# A minibinder against a transcriptional regulator

The target is a transcriptional regulator, or possibly one domain of it: MSIEPAKYRAPALDKGLDILELLARQAQPMSMGAISQGIGRSRGEIFRMLQVLEERGYLTRDGEGDYVLTNRLFMLGMQQPQVQTITDAALPVMRRLADAIFQPCHLVAPSGDQIVVIAQMDVPSDLGLVVRPGHRRPLAHSTSGLVLFAFQQPEVQTRWLEQLDASDVPYNRAQFLRDAEQTRQAGYAMHASEAVVGVVDLTAPILQRGSATYTLTVPFIERRPELVGPQAALSALRAATAEISAGLH

The starting binder, our first reference, is: MVRKLGDKFTMEVVEQTATKAILRITDPYGDPGYLTVRYEENGDEVIEELIEQFEEAGREHDERVRQ

Co-folded model of the target and the binder:
């Protein structure tokens, strides 16, 4: 006999959140049937949640009756005071950095066992990796995640490791910890991207009281002929994160 | 057409105009990345040279992982 542990459950809220997250990942309109399939729930199970989300303004329907997200989620995110503070401090510096090194850059925050891109700065050049705000990936499989982890207090690192170890995403724990120690000693990471082969992630922390609250990443692509080399780009990146950190106090 | 970048990554042209292309790069863990390349002419050659560069990087990645 299988005994399930007792839990506090709010199935309707879970379903509503699953719908929102699916639509955000797909970034395109979806029919009720497609949503049902995408979250593994029957149409009857989700109909009421779709009605509530539409009534509350999180969803709307396009001309074909398919569901699409509105700007309400974006506005909730932008109302957070810490988001406004970091973007005000970081965006001008990011603009100057990207222009100086001819590579784009993006600002990253932690989110549970993942990282999330919260801002990016493109550059008008012939080649660049665009990482859109809202882009997510496992913390243990990103250079930004490594840097975020490396610059946490030991107590916080322990809690983050518990989250990573509990995740369904496997990772090489011993290597991650070795890389984190090297990163802490160096003050940055320069690693081949696990997300995009052929890219070298140059990543430095934005520090508040000695702990990383964000990172700034340059997804560096070798140019032929070379305009700004990776060491010069790294130096500019480190100066940029120092400037942003100083602006946050 | 989807191109393989070693064992774990793929690359696909998802938009191409006379002056730019957008390529999607996919790995097993996260959301895809998007590479923008801009050119004045010879877009097909520019894109193919770029894809070859990333194919070589994929082969190098696989060799390093096997160590």
């Amino acid at each position: 006999m299988s005994i399930e542990p007792a839990k506090y459950r709010a199935p309707a809220l879970d379903k509503g959140l699953d719908i929102l997250e699916l639509l955000a990942r797909q970034a395109q309109p979806m029919s009720m049937g497609a949503i049902s399939q995408g979250i593994g729930r029957s149409r009857g199970e989700i109909f009421r949640m779709l009605q509530v989300l539409e009534e509350r303004g999180y969803l709307t329907r396009d001309g074909e009756g398919d569901y699409v997200l509105t700007n309400r989620l974006f506005m909730l995110g932008m109302q957070q005071p810490q988001v406004q503070t970091i973007t005000d401090a970081a965006l001008p510096v990011m603009r100057r950095l990207a222009d100086a090194i001819f590579q784009p850059c993006h600002l990253v925050a932690p989110s549970g066992d993942q990282i999330v891109v919260i801002a990016q700065m493109d550059v008008p050049s012939d080649l660049g990796l665009v990482v859109r705000p809202g882009h997510r990936r496992p913390l243990a499989h990103s250079t930004s995640g490594l840097v975020l982890f490396a610059f946490q207090q030991p107590e916080v690192q322990t809690r983050w490791l518990e989250q990573l170890d509990a995740s369904d995403v496997p990772y090489n724990r011993a290597q991650f910890l070795r890389d984190a120690e090297q990163t802490r000693q160096a003050g940055y990471a320069m690693h081949a991207s696990e997300a995009v082969v052929g890219v070298v992630d140059l990543t430095a922390p934005i520090l508040q009281r000695g702990s990383a609250t964000y990172t700034l990443t340059v997804p560096f692509i070798e140019r032929r002929p070379e305009l700004v080399g990776p060491q010069a780009a790294l130096s500019a990146l480190r100066a940029a994160t120092a400037e942003i950190s100083a602006g946050l106090h | 057409m989807v191109r393989k970048l070693g064992d774990k990554f793929t690359m696909e042209v998802v938009e191409q105009t006379a002056t730019k292309a957008i390529l999607r790069i996919t790995d097993p863990y996260g959301d895809p990345g998007y590479l923008t390349v801009r050119y004045e002419e010879n877009g097909d050659e520019v894109i193919e040279e770029l894809i070859e560069q990333f194919e070589e990087a994929g082969r190098e990645h696989d060799e390093r992982v096997r160590q």

Nothing here is measured in a lab: every structure and outcome is a computed prediction.

## The binder's sheet

The first mutant changes Val37 to Tyr on strand 4, where valine rests against the target's Leu127. With this mutation, the binder likely ranks alongside the reference, so Val37 stays. Tyrosine also reaches the target's Asp126, but the binder's Phe9 loses contacts, perhaps offsetting any gain.

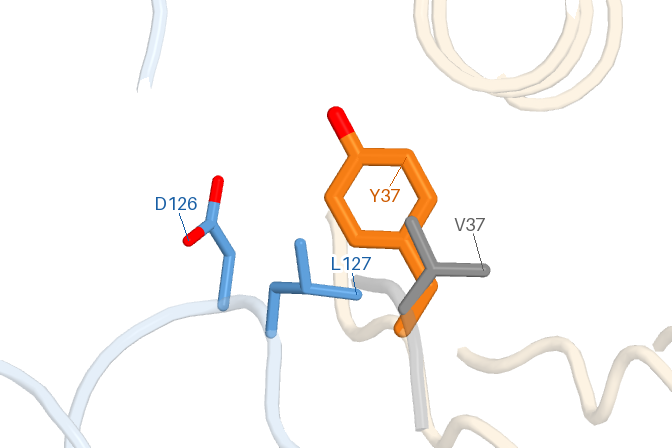
Val37 to Tyr beside Asp126 and Leu127, with the old side chain gray, the new one orange and target residues blue. Only one of the repeated predictions is pictured each time, with dashes for its possible hydrogen bonds; only those that persist from model to model count as bonds in the text.

Next is Ile25 to Leu on strand 3, where isoleucine touches the target's Val196. The change seems to do nothing and is set aside. Leucine meets the same valine, suggesting that either aliphatic shape serves.

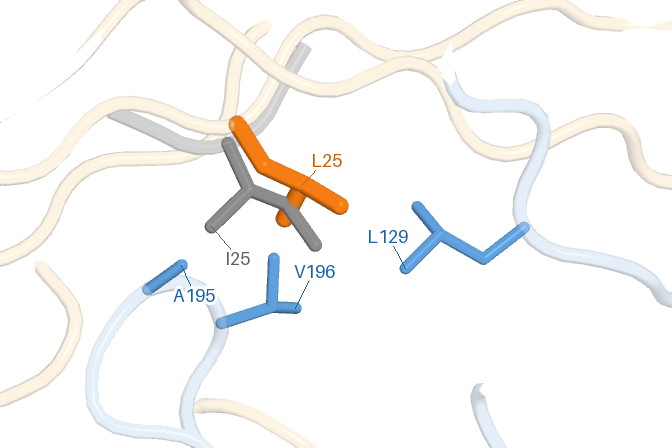
Ile25 to Leu, with target residues Leu129, Ala195 and Val196.

Phe9 to Trp alters a strand 2 ring lying against the target's Glu194, Ala195 and Val197. This mutant is predicted to stick far better than the reference, and replaces it. Tryptophan keeps the Val197 contact and hydrogen-bonds to the Ala195 backbone, which phenylalanine's ring cannot do. That bond may help seat the whole binder, whose Gln53 now reaches the target's Glu222 and Arg224, and whose Phe54 reaches the target's Ile221.

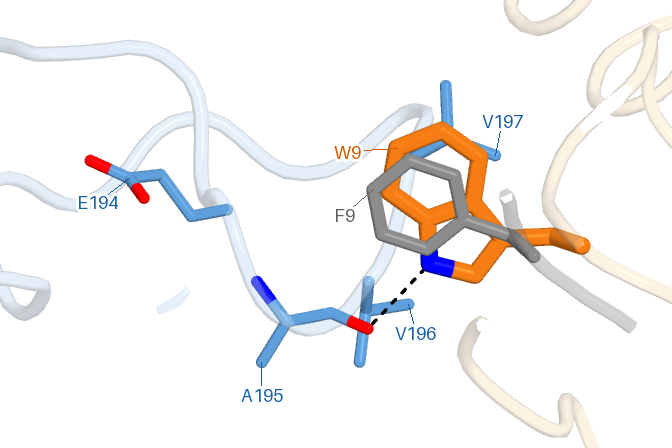
Phe9 to Trp, with target residues Glu194 through Val197.

Asp31 to Ala and Tyr34 to Phe come together on strand 4. In the reference, Asp31 has no lasting target contact, while Tyr34 pairs backbone to backbone with the target's Val130. Together they make a poorer predicted binder and are dropped. Phe34 keeps the pairing and Ala31 finds no partner, so the contacts leave the loss unexplained.

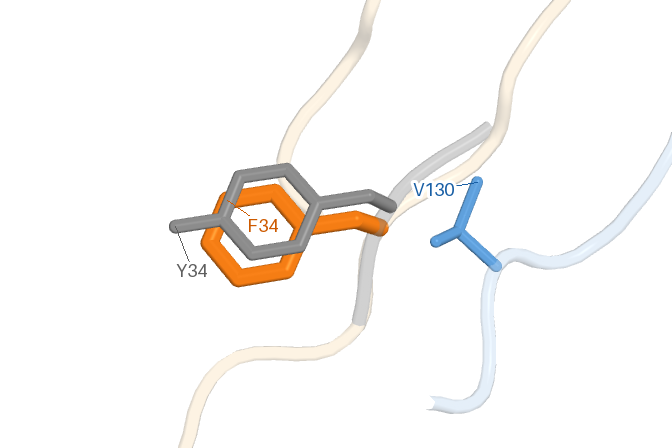
Tyr34 to Phe, with target residue Val130.

## The helix face and the neighboring strands

Phe54 to Val changes a helix residue nestled against the target's Val197, Gly198 and Ile221. So edited, the binder is expected to bind far less strongly. It cannot be placed reliably on the target; plausibly, valine is too small to span the two loops that the ring touches.

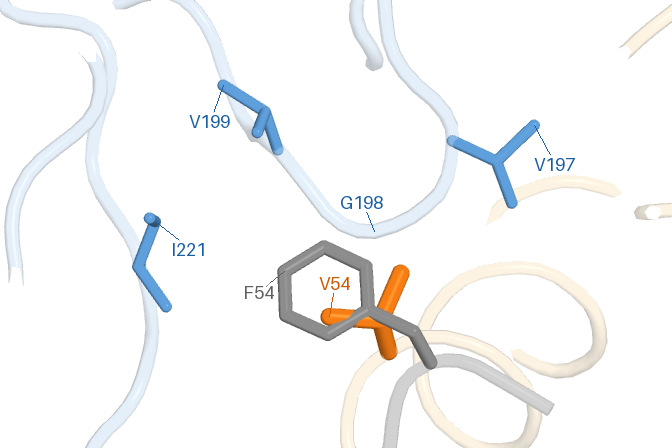
Phe54 to Val, with target residues Val197, Gly198, Val199 and Ile221.

Another helix mutant combines Ile47 to Leu with Gln53 to Arg. Ile47 makes no steady target contact, whereas Gln53 hydrogen-bonds to the backbone of the target's Glu222 and leans on its Arg224. With both mutations, the binder likely ranks far below the reference. Arg53 keeps the hydrogen bond but brings positive charge close to Arg224, which loses its salt bridge to the binder's Glu56. Repulsion may contribute, though this mutant cannot separate the two mutations.

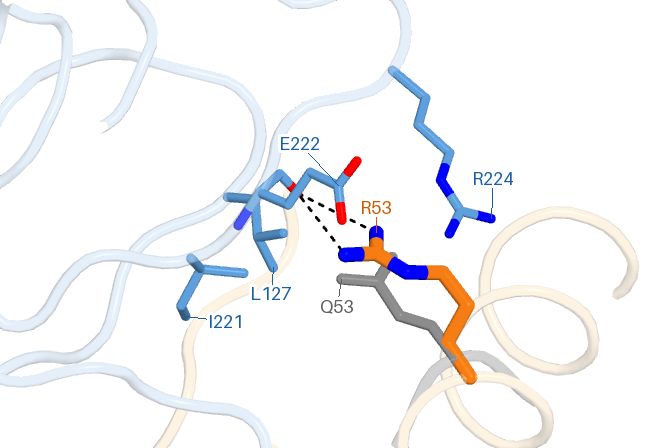
Gln53 to Arg, with target residues Leu127, Ile221, Glu222 and Arg224.

Leu35 to Ala shortens a strand 4 side chain that sits on the target's Leu129. The change seems to hurt badly. Alanine only grazes the target's Gly128 and Leu129, probably leaving a gap in the hydrophobic packing beside the paired strands.

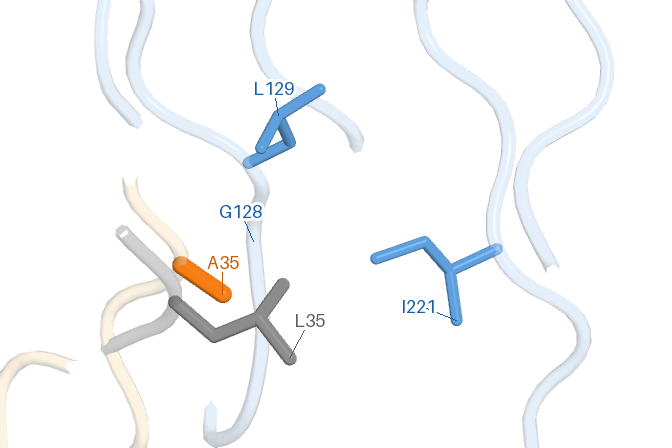
Leu35 to Ala, with target residues Gly128, Leu129 and Ile221.

On strand 1, Leu5 to Phe enlarges a residue touching the target's Val197. The binder bearing it is predicted to stick far worse than the reference. No reliable bound arrangement emerges, so we can only suspect that the rigid ring is too bulky here.

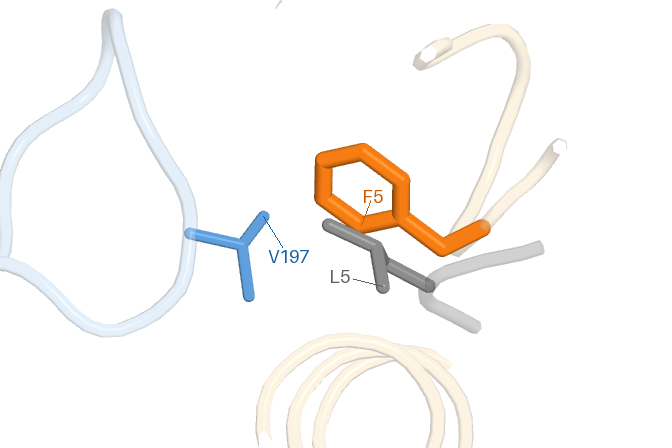
Leu5 to Phe, with target residue Val197.

## The pairing strand and the polar contacts

Asp31 to Gly returns to a strand 4 residue without a steady target partner. Relative to the reference, it makes a poorer predicted binder. Glycine brushes the target's His135, while the binder's Gln53 and Glu56 lose their hold on the target's Arg224. Both mutants lacking Asp31 fall back, so aspartate may support the binder's local shape.

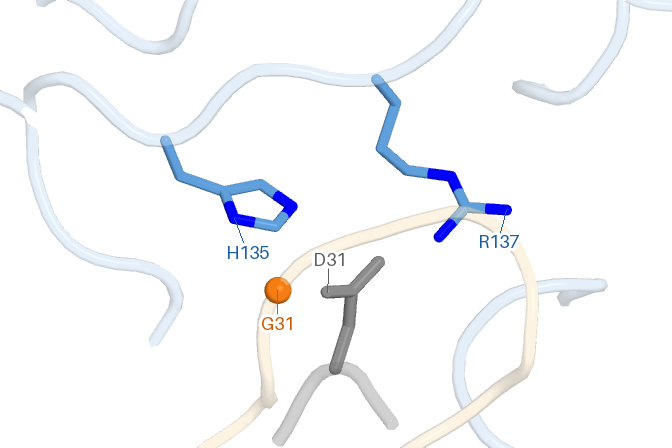
Asp31 to Gly, with target residues His135 and Arg137.

Now take Thr36 to Glu with Gln53 to Ser. Thr36, on strand 4, pairs through its backbone with the target's Gly128, and Gln53 meets the target's Glu222 and Arg224. Edited this way, the binder is expected to bind far less strongly. Glu36 preserves the pairing, but Ser53 makes no lasting contact. Serine may be too short, although neither mutation is tested alone.

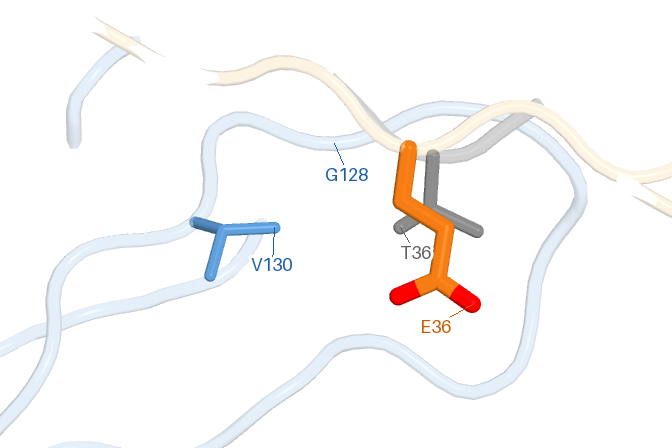
Thr36 to Glu, with target residues Gly128 and Val130.

Gln53 to Arg now comes alone, again replacing the amide beside the target's Glu222 and Arg224. With it, the binder likely ranks far below the reference. Like charges meet once more, and the binder's Glu56 loses its salt bridge. This mutation thus suffices for a large predicted loss without Ile47 to Leu, perhaps through both bulk and charge.

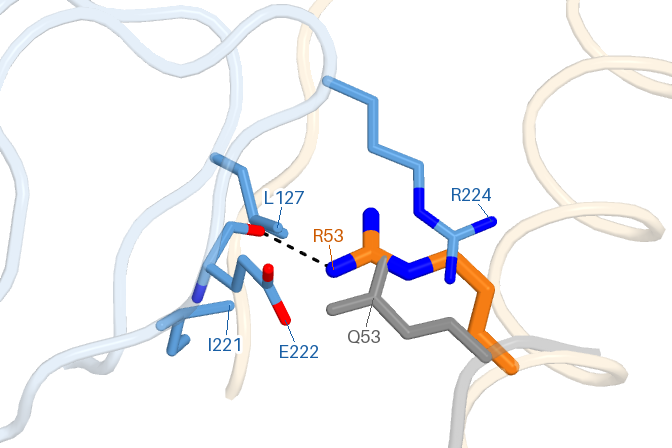
Gln53 to Arg alone, with target residues Leu127, Ile221, Glu222 and Arg224.

Thr36 to Arg changes a residue whose only steady contact is its backbone bond to the target's Gly128. The change seems to help, and this mutant, still carrying Trp9, becomes the reference. Arginine keeps that bond, forms a salt bridge with the target's Asp122, and hydrogen-bonds to the target's Val123 backbone and to both backbone and side chain of Ser125. Its longer reach probably explains the advantage over threonine.

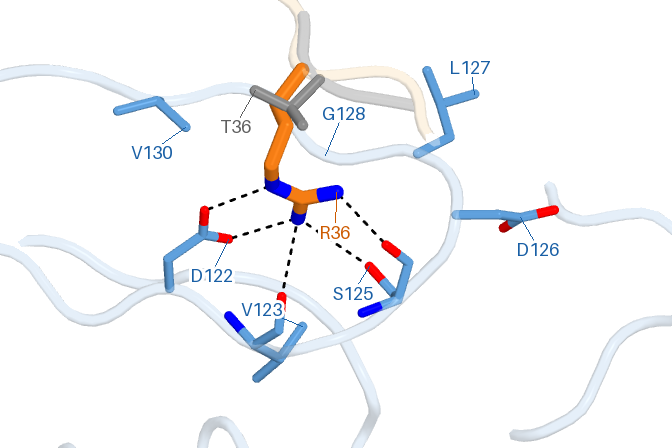
Thr36 to Arg, with target residues including Asp122, Val123, Ser125 and Gly128.

On strand 3, Asp27 to Glu lengthens an acid that forms a salt bridge with the target's Arg137 and touches its Ala195. This mutant is predicted to stick about as well as the reference, which stays unchanged. Glutamate keeps both contacts, so the extra length appears tolerated.

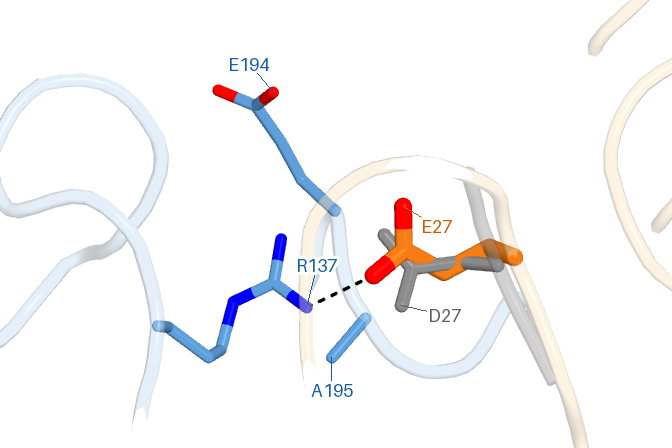
Asp27 to Glu, with target residues Arg137, Glu194 and Ala195.

## Helix and sheet against the target's loops and strand

Gly58 to Ile adds a side chain where the helix just skims the target's Val197. The result is a poorer predicted binder than the reference. Isoleucine settles against Val197, but the binder's Leu5 loses that same partner and its Phe54 leaves the target's Gly198. The added bulk seems to displace existing packing.

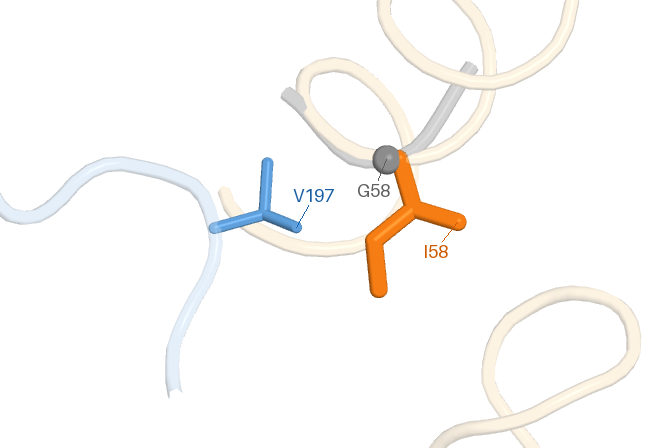
Gly58 to Ile, with target residue Val197.

Asp27 to Leu revisits the acid beside the target's Arg137 and Ala195. With this substitution, the binder is expected to bind less strongly. Leucine touches both residues but cannot form the salt bridge. Since glutamate is tolerated, negative charge probably matters more here than exact shape.

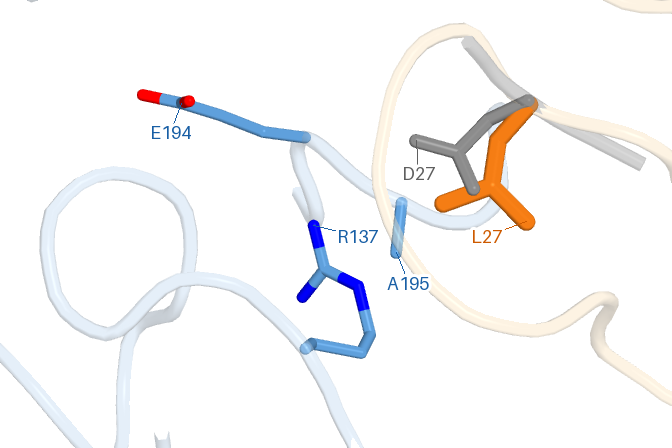
Asp27 to Leu, with target residues Arg137, Glu194 and Ala195.

Gln53 to Asp alters a helix residue that, in the current reference, only lightly touches the target's Arg224. The mutant likely ranks far below the reference. It has no dependable placement, so contacts cannot explain the loss. An opposite charge near Arg224 is apparently not enough; the position may need glutamine's length and neutral amide.

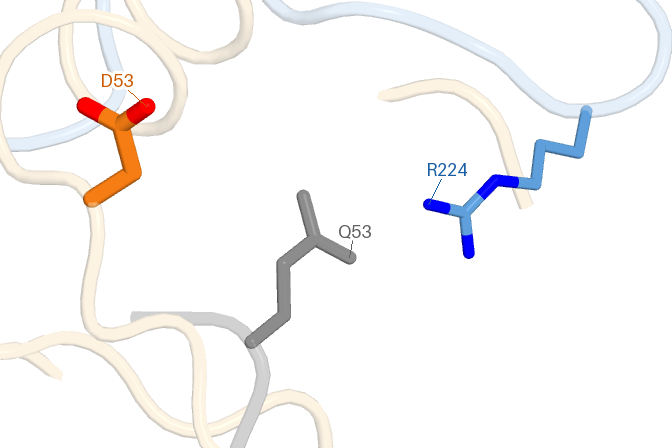
Gln53 to Asp, laid onto the earlier design's pose, with target residue Arg224.

Arg36 to Glu is paired with Leu50 to Val. Arg36 engages the target's Asp122, Val123, Ser125 and Gly128, while Leu50, on the helix, lies against the target's Leu127. The pair seems to help, giving a new reference. Glu36 keeps only the backbone bond to Gly128, and Val50 still touches Leu127. The binder's Arg38 now rests on the target's Asp126, and its Glu56 regains the salt bridge to the target's Arg224. A shift in seating may outweigh arginine's lost bonds, but neither mutation can take the credit alone.

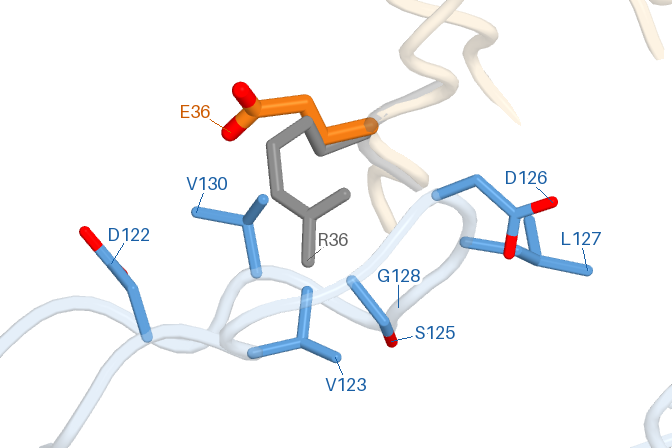
Arg36 to Glu, with target residues including Asp122, Ser125, Asp126 and Gly128.

## The whole interface

The best design carries Phe9 to Trp, Thr36 to Glu and Leu50 to Val, and is predicted to bind far better than the start: MVRKLGDKWTMEVVEQTATKAILRITDPYGDPGYLEVRYEENGDEVIEEVIEQFEEAGREHDERVRQ

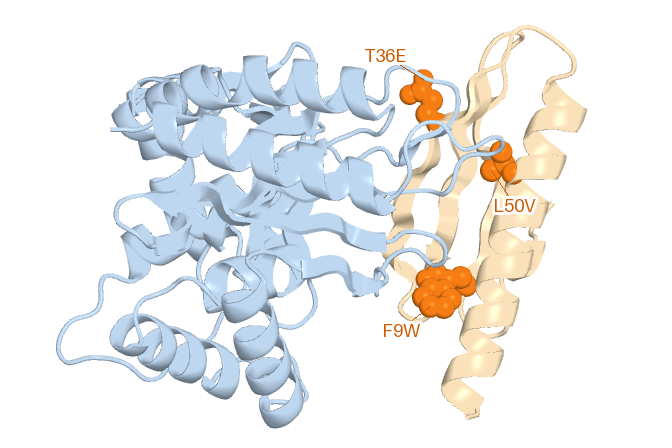
The final complex, with the target pale blue, the binder pale orange and side chains that differ from the start as orange spheres.

The predictions favor a strand that pairs its backbone with the target's Val130, Gly128 and Asp126 through binder positions 34, 36 and 38. Position 36 has no simple charge rule: arginine improves on threonine, and glutamate does better still when accompanied by Val50.

They also favor closely fitted hydrophobic side chains. The target's Leu129 is best met by leucine at binder position 35, its Leu127 by an aliphatic residue at 50, and its Val196 by isoleucine or leucine at 25. Around the target's Val197, the preferred binder residues are Leu5, Phe54 and a hydrogen-bonding Trp9. Among the binder's polar residues, the predictions support Gln53, Asp31 and an acid at 27, although the last two make no steady contact in the final complex. The binder's Glu56 supplies a salt bridge there but is never varied.

They disfavor shrinking the binder's Leu35 or Phe54, adding bulk at 5 or 58, and placing either charge at 53.